Target, a GRAM domain-containing protein from Bacteroidota (possibly just one domain of it): MMTVKLYENETVLKAANTSYYDSTAQVDGKLILTNQRIYFKTMTEEKKHIDFEILPNQIKEVMFFNTWKIIPNGLSVITKEGKELKFLVKNRDQWCLMINKMY

Starting binder, a nanobody (VHH): QVQLQESGGGLVQAGGSLRLSCAAAGRTSSIVLVGWFRQAPGKEREFVGTMDLRIGDTYYADSVKGRFIISRDNAKNTVYLQMNSLKPEDTAVYYCAADLPELVDSDEPAYWGQGTQVTVSS

Predicted complex (target, then binder):
């Protein structure tokens, strides 16, 4: 069961199924962009402690990576603390465009 | 610790169809990405298509888009490549390849099968 509690005046702008990886966690879930934040929600309740948000002021840059140097499915959000949060998504250009507008 | 075995190759007339299978063994529950590559004699190995097993997304090379379809049977740990409207230029050894989660942004697949020959006569 997948629920995301929105903040006051928060609206969802884009959401898609994704696979998340940061070298310590390998989880399926949804990547959710709102007018206030990026949110990753795990697909299962047993892994909900992995859910996280990224606030605009935490974002250093957004980068692409290609799986096997070929598959244009990789989106990387790099935080100001130096953490790299990797997602596999369709239409990564649209994700990048929308995220770049918020920080 | 993943072993991949392709099957289903053979000789087929142009315009025909053939279905390849890629059976996985070993640490199969951790496989997240499976793909197909092919290599014609004297040419470099080229990408054919891939499936992300977690969400079911597929991505195909332009040369096969609309003609080849990747599908799966999770109960048998098997991924398929349905090849339709085959052309002589599809003649190649076809390889199954796979990655685990820790290899998501890797430059090349970690695991490969031995290949199966597909020959399309004109």
């Amino acid at each position: 069961m997948m629920t995301v509690k929105l903040y006051e005046n928060e609206t969802v702008l884009k959401a898609a199924n994704t696979s998340y990886y940061d070298s310590t966690a390998q989880v399926d879930g949804k990547l959710i962009l709102t007018n206030q934040r990026i949110y990753f929600k795990t697909m299962t309740e047993e892994k909900k402690h992995i859910d996280f948000e990224i606030l605009p002021n935490q974002i250093k840059e957004v980068m692409f990576f290609n799986t096997w140097k070929i598959i244009p499915n990789g989106l990387s959000v790099i935080t100001k603390e130096g953490k790299e949060l990797k997602f596999l998504v369709k239409n990564r250009d649209q994700w990048c465009l929308m995220i770049n507008k918020m920080y | 610790q993943v072993q991949l075995q392709e099957s289903g190759g053979g000789l087929v007339q142009a315009g025909g169809s053939l279905r390849l299978s890629c059976a996985a063994a070993g640490r199969t529950s951790s496989i997240v990405l499976v793909g197909w590559f092919r290599q014609a004699p004297g040419k470099e190995r080229e990408f054919v298509g891939t499936m992300d097993l977690r969400i079911g997304d597929t991505y195909y090379a332009d040369s096969v888009k609309g003609r080849f379809i990747i599908s799966r049977d999770n109960a048998k740990n098997t991924v398929y490549l349905q090849m339709n409207s085959l052309k002589p230029e599809d003649t190649a050894v076809y390889y199954c390849a796979a990655d685990l989660p820790e290899l998501v942004d890797s430059d090349e697949p970690a695991y490969w099968g031995q290949g199966t020959q597909v020959t399309v006569s004109s």

Residues are numbered sequentially along each chain, not by an antibody scheme. All structures, and all gains, losses and ties reported here, were computed rather than measured.

The site had two parts. One was a target strand surface that included Ser19, Tyr21, Gln26, Asp28, Phe65, Lys86 and Leu88, with Lys90 in a loop just beyond. The other was a target loop carrying Trp68, Lys69, Ile70 and Ile71. The starting nanobody surrounded target Trp68 with Leu33, Phe37, Asp99 and Pro109, and met target Ile71 with Phe47, Thr50 and Tyr59. Its CDR2 and CDR3 also reached the strands. This nanobody was the first template, the best design so far, on which replacements were made.

## Design 1

Asp52→Asn + Asp105→Gly ranked higher than the starting nanobody. In CDR3, Asp105 had packed against target Phe65 and formed a salt bridge with target Lys86; glycine gave up both and only grazed the surface. In CDR2, Asn52 shed a charge beside hydrophobic target Leu88, which may have helped. The binder's Arg54 also gained a hydrogen bond to target Gln26, and its Ile55 settled against target Thr18. This design became the template.

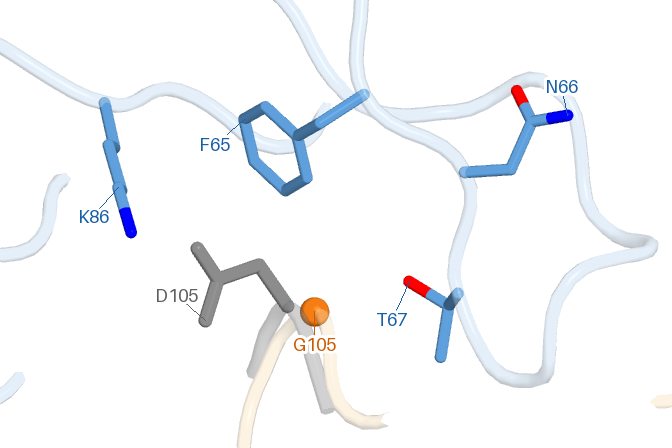
Asp105→Gly beside target Phe65, Asn66, Thr67 and Lys86, with the old side chain gray, the new one orange and target residues blue. Dashes in these pictures mark polar contacts in a single prediction; the discussion ignores those that don't recur across predictions.

## Design 2

Val32→Glu + Val104→Ile was predicted to bind worse than the template. Glu32 in CDR1 made a hydrogen bond to target Gln26, where valine had hardly reached the surface. In CDR3, Ile104 kept valine's packing on target Tyr21 and Leu88 but lost target Phe65, and the binder's Ile55 left target Asn17 and Thr18. The lost packing may have outweighed gains that included a salt bridge from binder Asp57 to target Lys90.

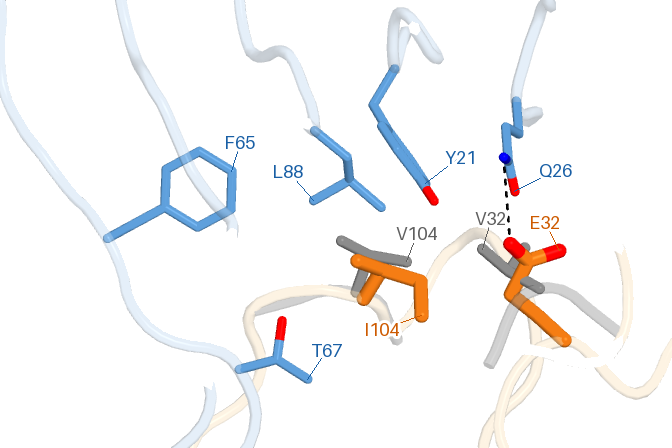
Val32→Glu and Val104→Ile with target Tyr21, Gln26, Phe65 and Leu88.

## Design 3

Val32→Phe + Pro109→Met ranked far lower. Val32 had lain at the edge of target Tyr21 and Leu88, while Pro109 in CDR3 had rested on target Trp68. The new complex could not be modelled reliably, so its contacts offered no explanation. Added bulk and the loss of proline's rigidity were both possible causes.

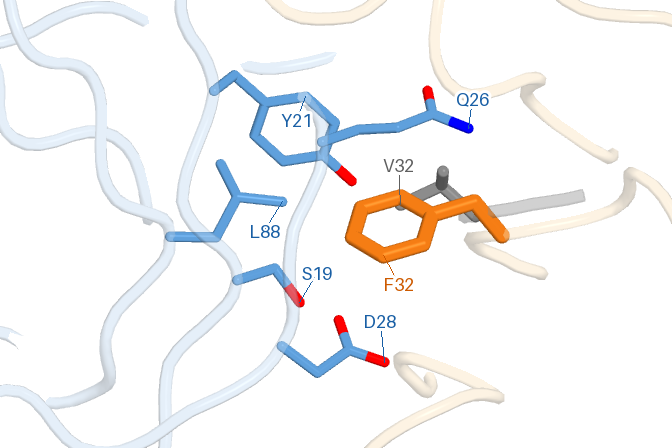
Val32→Phe near target Ser19, Tyr21, Gln26 and Leu88.

## Design 4

Thr58→Leu + Leu103→His was expected to enhance affinity. Leu58 in CDR2 just brushed target Lys90, and position 103 in CDR3 made no consistent contact before or after, so any benefit was probably indirect. Elsewhere, binder Phe47 gained packing on target Trp68 and binder Asp107 formed a salt bridge with target Lys69, though binder Arg54 stopped packing on target Asp28. Both replacements were carried forward.

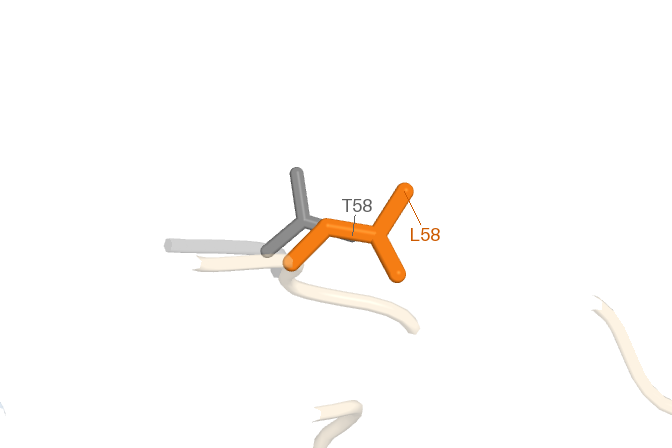
Thr58→Leu, with no target residue close enough to be drawn.

## Design 5

With Val32→Glu + Pro109→Thr, the nanobody was expected to be a much weaker binder. In the template, Val32 lay against target Tyr21 and Pro109 against target Trp68. Both nonpolar side chains on aromatic rings became polar ones, but no dependable binding arrangement emerged to show which mattered.

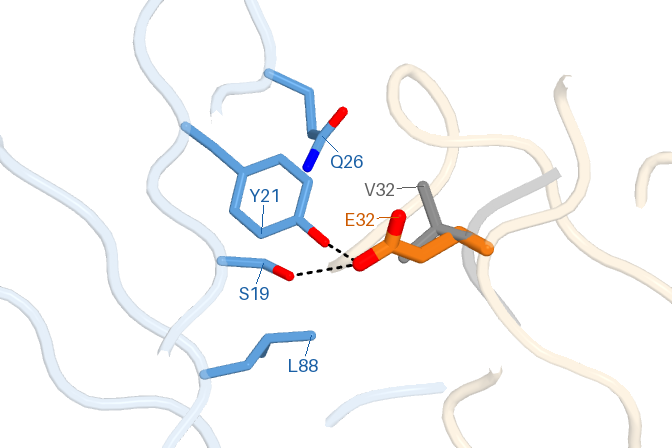
Val32→Glu near target Ser19, Tyr21, Gln26 and Leu88.

## Design 6

Val32→Glu + Val104→Ile, now on the template from design 4, ranked far lower. Glu32 traded valine's packing on target Tyr21 for a hydrogen bond to it, and Ile104 again missed target Phe65. A hydrogen bond may be poor payment for lost hydrophobic contact, although these small shifts did not fully explain so large a drop.

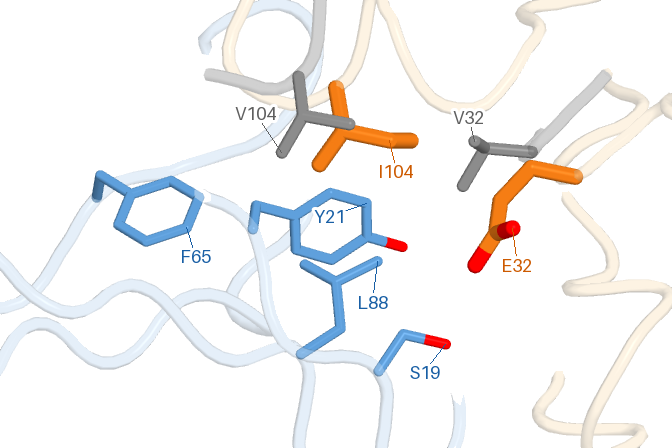
Val32→Glu and Val104→Ile with target Ser19, Tyr21, Phe65 and Leu88.

## Design 7

Ser30→Asp + Val32→Glu was expected to reduce affinity sharply. Position 30 in CDR1 stayed clear of the target. Glu32 hydrogen-bonded to target Ser19 and Tyr21 and packed on target Leu88, but neither it nor binder Pro101 now packed on that tyrosine. Binder Asp107 also lost its salt bridge. Extra polar contacts did not appear to make up for these losses.

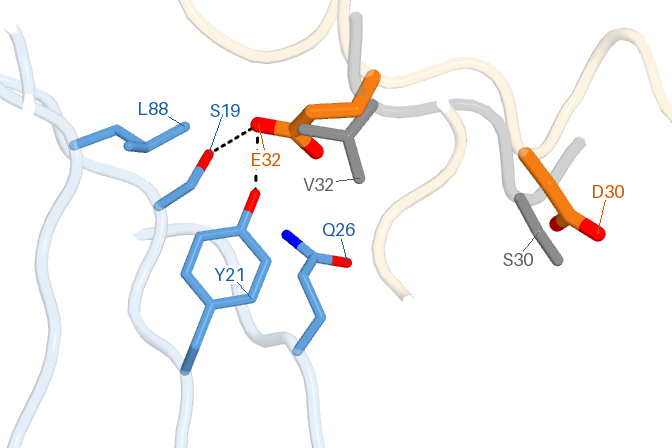
Ser30→Asp and Val32→Glu, shown with target Ser19, Tyr21, Gln26 and Leu88.

## Design 8

Tyr59→Leu + Asp99→Glu was predicted to bind worse. In CDR2, Tyr59 had covered target Ile71 and Pro72, whereas the smaller leucine reached only Ile71. Glu99 in CDR3 preserved aspartate's hydrogen bond and packing with target Trp68. However, framework Phe47 came away from target Trp68 and Ile71, and the binder's Asp107 salt bridge disappeared, suggesting a looser hold on the target loop.

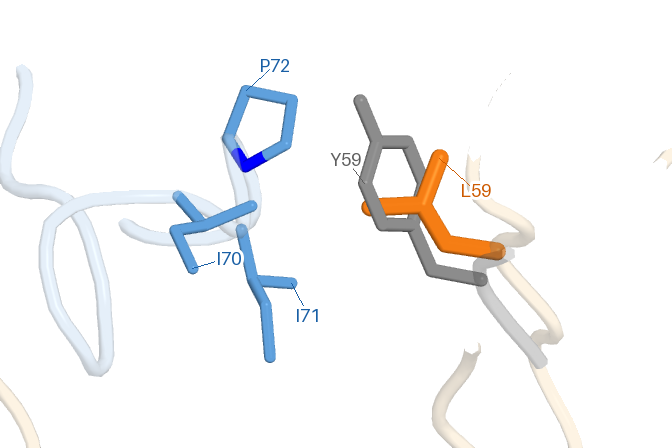
Tyr59→Leu beside target Ile70, Ile71 and Pro72.

## Design 9

Val32→Glu + Ala110→Gly ranked lower. Position 110 in CDR3 had no regular target contact with either residue. Glu32 once more hydrogen-bonded to target Tyr21 without packing on it. Binder Pro101 lost that tyrosine, binder Val104 lost target Phe65, and the salt bridge to target Lys69 broke. Thinner coverage of the aromatic residues was a plausible cause.

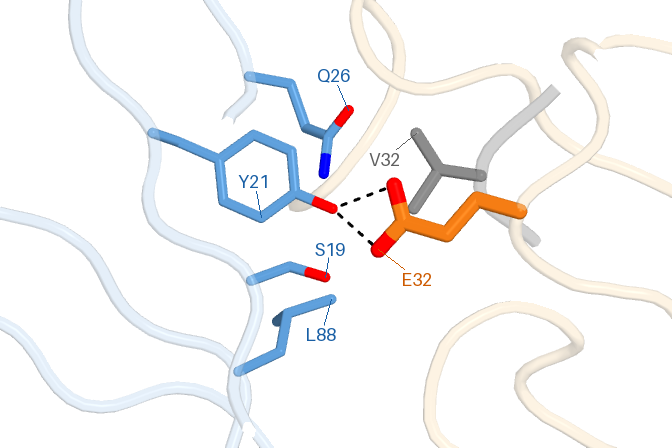
Val32→Glu with target Ser19, Tyr21, Gln26 and Leu88.

## Design 10

Thr50→Met + Val104→Ile was expected to give a stronger binder. In CDR2, Thr50 had touched only target Ile71; the long, flexible methionine reached target Trp68 as well. Ile104 this time held target Tyr21, Phe65 and Leu88 together, as valine had. Binder Leu58 gained a backbone hydrogen bond to target Lys90, and binder Tyr59 shifted from target Pro72 to Asn73. Fuller hydrophobic packing may have outweighed the loss of the salt bridge to target Lys69. This became the new template.

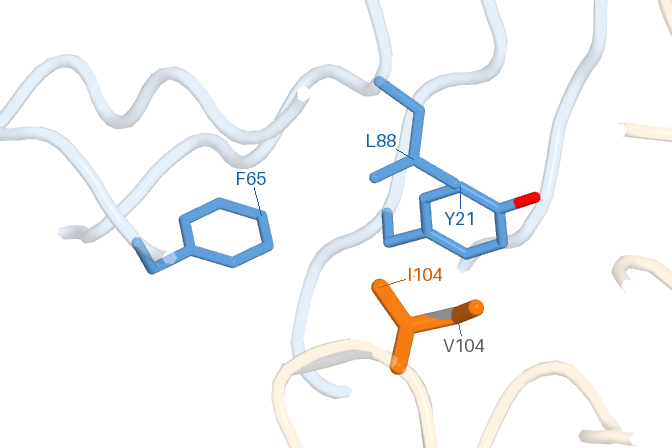
Val104→Ile against target Tyr21, Phe65 and Leu88.

## Design 11

Met50→Thr + Ala110→Gly ranked lower than the new template. The restored threonine still touched target Trp68 and Ile71, and Gly110 stayed off the target, so the contacts did not explain the result. Methionine may have filled the space better, but the accompanying glycine prevented a clean comparison.

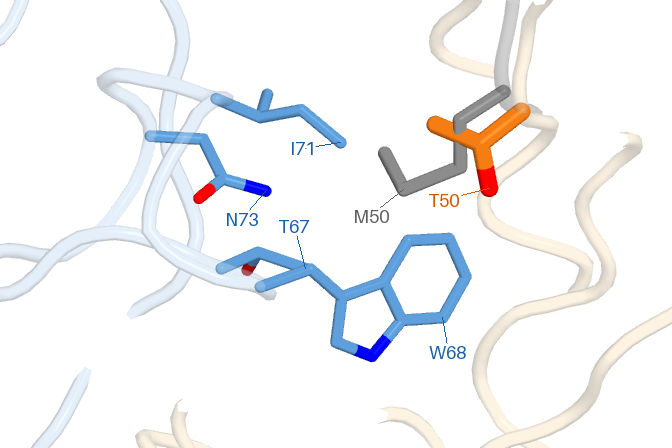
Met50→Thr near target Thr67, Trp68, Ile71 and Asn73.

## Design 12

Arg54→Lys + Tyr59→Trp left predicted affinity about the same. In CDR2, Lys54 still packed on target Asp28 but lacked arginine's salt bridge to it. Trp59 kept tyrosine's contacts with target Ile71, Asn73 and Lys90 and added Pro72. A loss and a gain may have cancelled, or neither mattered much. The template was unchanged.

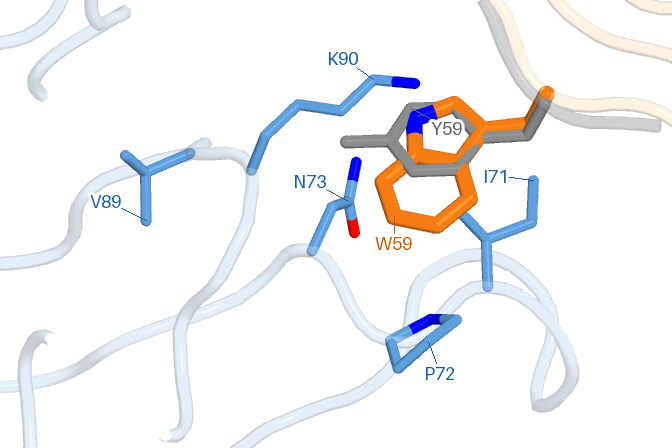
Tyr59→Trp with target Ile71, Pro72, Asn73 and Lys90.

## Design 13

Val32→Glu + Ala110→Gly, repeated on the template from design 10, was predicted to bind better. Glu32 now both hydrogen-bonded to target Tyr21 and packed against it, while Gly110 remained out of contact. Binder Leu33 gained target Leu88, and binder Arg54 gained target Ser19. The same pair had ranked lower in design 9, before Met50 and Ile104 were present. Those residues may have seated the nanobody so that glutamate could add a polar bond without sacrificing packing. Both replacements joined the template.

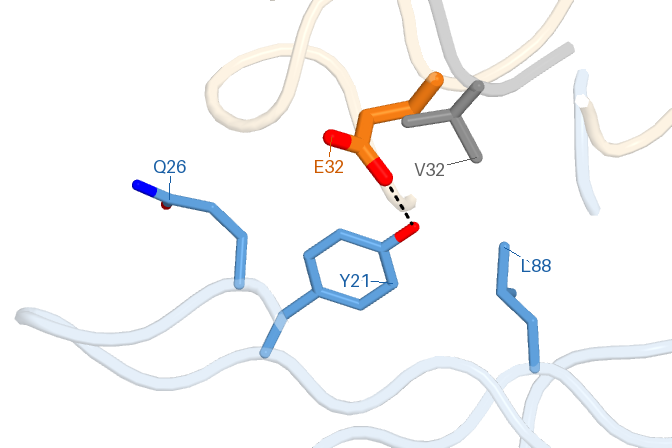
Val32→Glu beside target Tyr21, Gln26 and Leu88.

## Design 14

Ile55→Asn + Ser106→Met was expected to reduce affinity. In CDR2, Ile55 had packed on target Thr18 and Ser19, whereas polar asparagine only skimmed the strands. In CDR3, Met106 lacked the backbone-to-backbone hydrogen bond that serine had made with target Trp68. Binder Asn52 and Arg54 also lost target Ser19. Both parts of the site seemed less securely held, despite a new hydrogen bond from binder Glu32 to target Gln26.

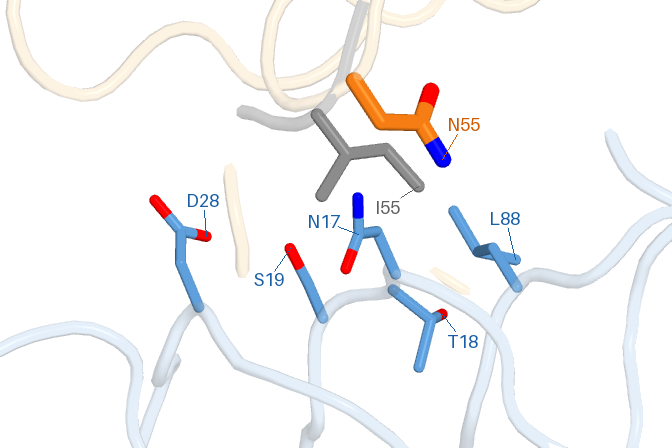
Ile55→Asn near target Asn17, Thr18, Ser19 and Leu88.

## Design 15

Asp107→Asn + Pro109→Ala ranked about level with the template. Asn107 kept aspartate's packing on target Lys69 and added a hydrogen bond between their backbones. Ala109 lay against target Trp68 as proline had. In this combination, neither the charge at 107 nor the proline ring seemed essential. The pair was not adopted.

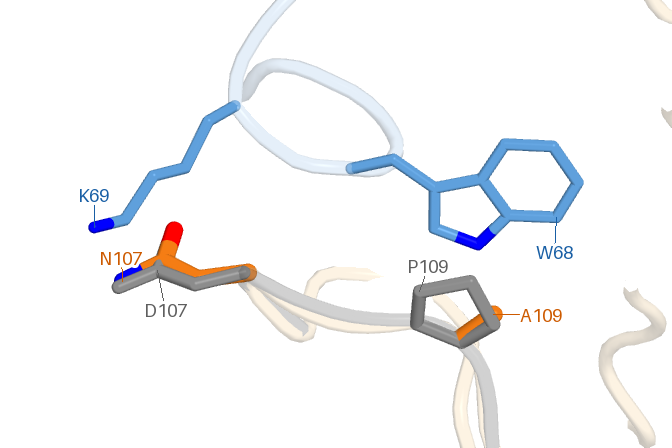
Asp107→Asn and Pro109→Ala beside target Trp68 and Lys69.

## Design 16

Pro101→Leu + Asp107→Glu was predicted to bind far worse. In CDR3, Pro101 had packed on target Tyr21 and Gln26, and leucine retained only Gln26. Binder Glu32 abandoned the tyrosine for target Ser19, bringing its negative charge close to target Asp28, and binder Leu33 lost target Leu88. Glu107 gained a salt bridge with target Lys69, apparently too little to offset the uncovered tyrosine and likely charge repulsion.

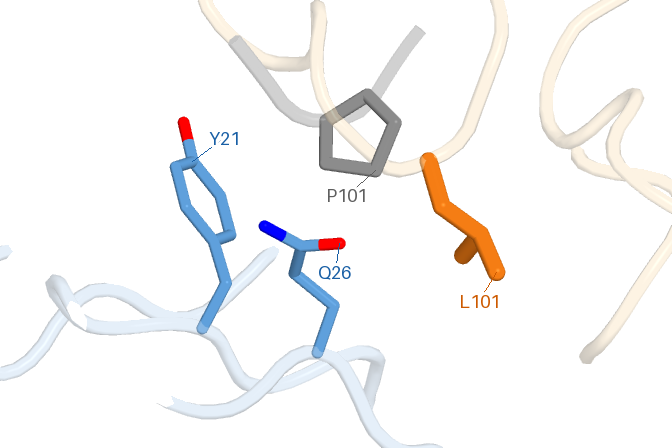
Pro101→Leu with target Tyr21 and Gln26.

## Design 17

Gly35→Phe + Pro109→Arg ranked far lower. Gly35 in CDR1 had scarcely met target Trp68; phenylalanine packed on it and on target Thr67 and Ile71. Arg109 also touched the tryptophan, as did binder Ala97 and Trp112, but binder Leu33, Phe47 and Met50 all lost it. The added bulk seemed to push the tryptophan out of its original pocket.

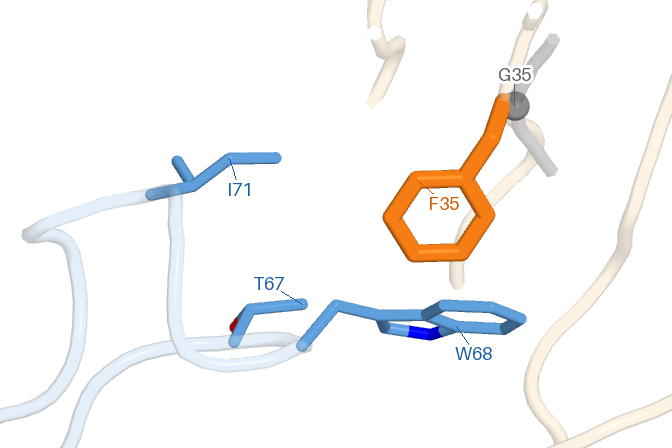
Gly35→Phe against target Thr67, Trp68 and Ile71.

## Design 18

Glu32→Trp + Pro109→Leu was expected to be a much weaker binder. Trp32 spread across target Ser19, Tyr21, Gln26 and Leu88 but lacked glutamate's hydrogen bond to the tyrosine. Leu109 remained on target Trp68. Binder Leu33, Arg54 and Ile104 lost target Leu88, Ser19 and Phe65 respectively, suggesting that the larger side chains displaced existing packing.

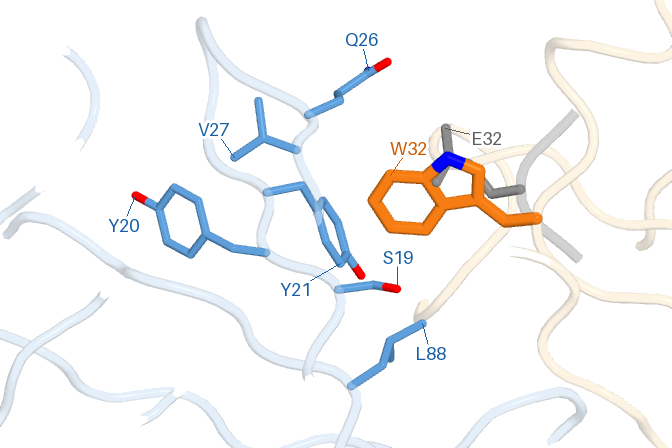
Glu32→Trp with target Ser19, Tyr21, Gln26 and Leu88.

## The best design

Design 13 was the best overall and ranked far higher than the start, with a confidently predicted interface. It carried Val32→Glu + Thr50→Met + Asp52→Asn + Thr58→Leu + Leu103→His + Val104→Ile + Asp105→Gly + Ala110→Gly.

Final sequence: QVQLQESGGGLVQAGGSLRLSCAAAGRTSSIELVGWFRQAPGKEREFVGMMNLRIGDLYYADSVKGRFIISRDNAKNTVYLQMNSLKPEDTAVYYCAADLPEHIGSDEPGYWGQGTQVTVSS

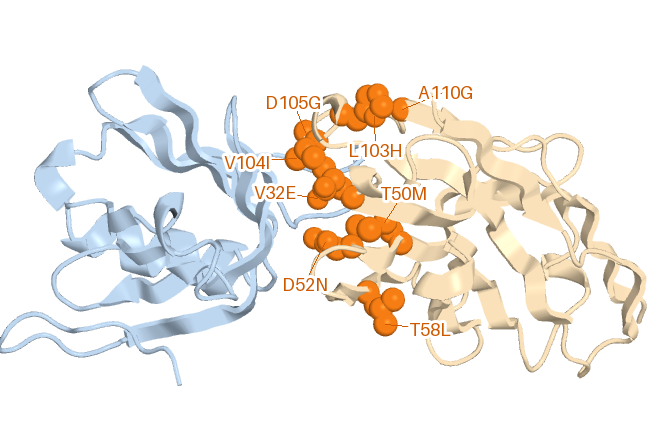
The whole final complex, with the target pale blue, the binder pale orange and side chains that differ from the start as orange spheres.

## What this target wants

Replacements always came in pairs, so preferences at single positions are inferences. At the target loop, the predictions favored a snug, largely hydrophobic pocket for Trp68 and Ile71, built from binder Leu33, Phe37, Phe47, Met50 and Pro109. Binder Asp99 and the backbone of Ser106 supplied hydrogen bonds to the tryptophan. The better designs kept glycine at binder position 35, proline or alanine at 109, and an aromatic ring at 59.

On the strands, the predictions favored covering target Tyr21, Phe65 and Leu88 with compact nonpolar side chains such as binder Pro101 and Ile104. Binder Ile55 and neutral Asn52 suited the region around target Thr18 and Ser19. Glutamate at binder position 32 was favored only alongside Met50, Ile104 and Gly110, where it both packed on and hydrogen-bonded to the tyrosine.

The predictions argued against bulky aromatics at binder positions 32 and 35, large or polar residues at 109, and negative charge close to target Asp28. Salt bridges to target Lys69 and Lys86 appeared dispensable, and were not worth gaining at the expense of packing on the target's aromatic rings.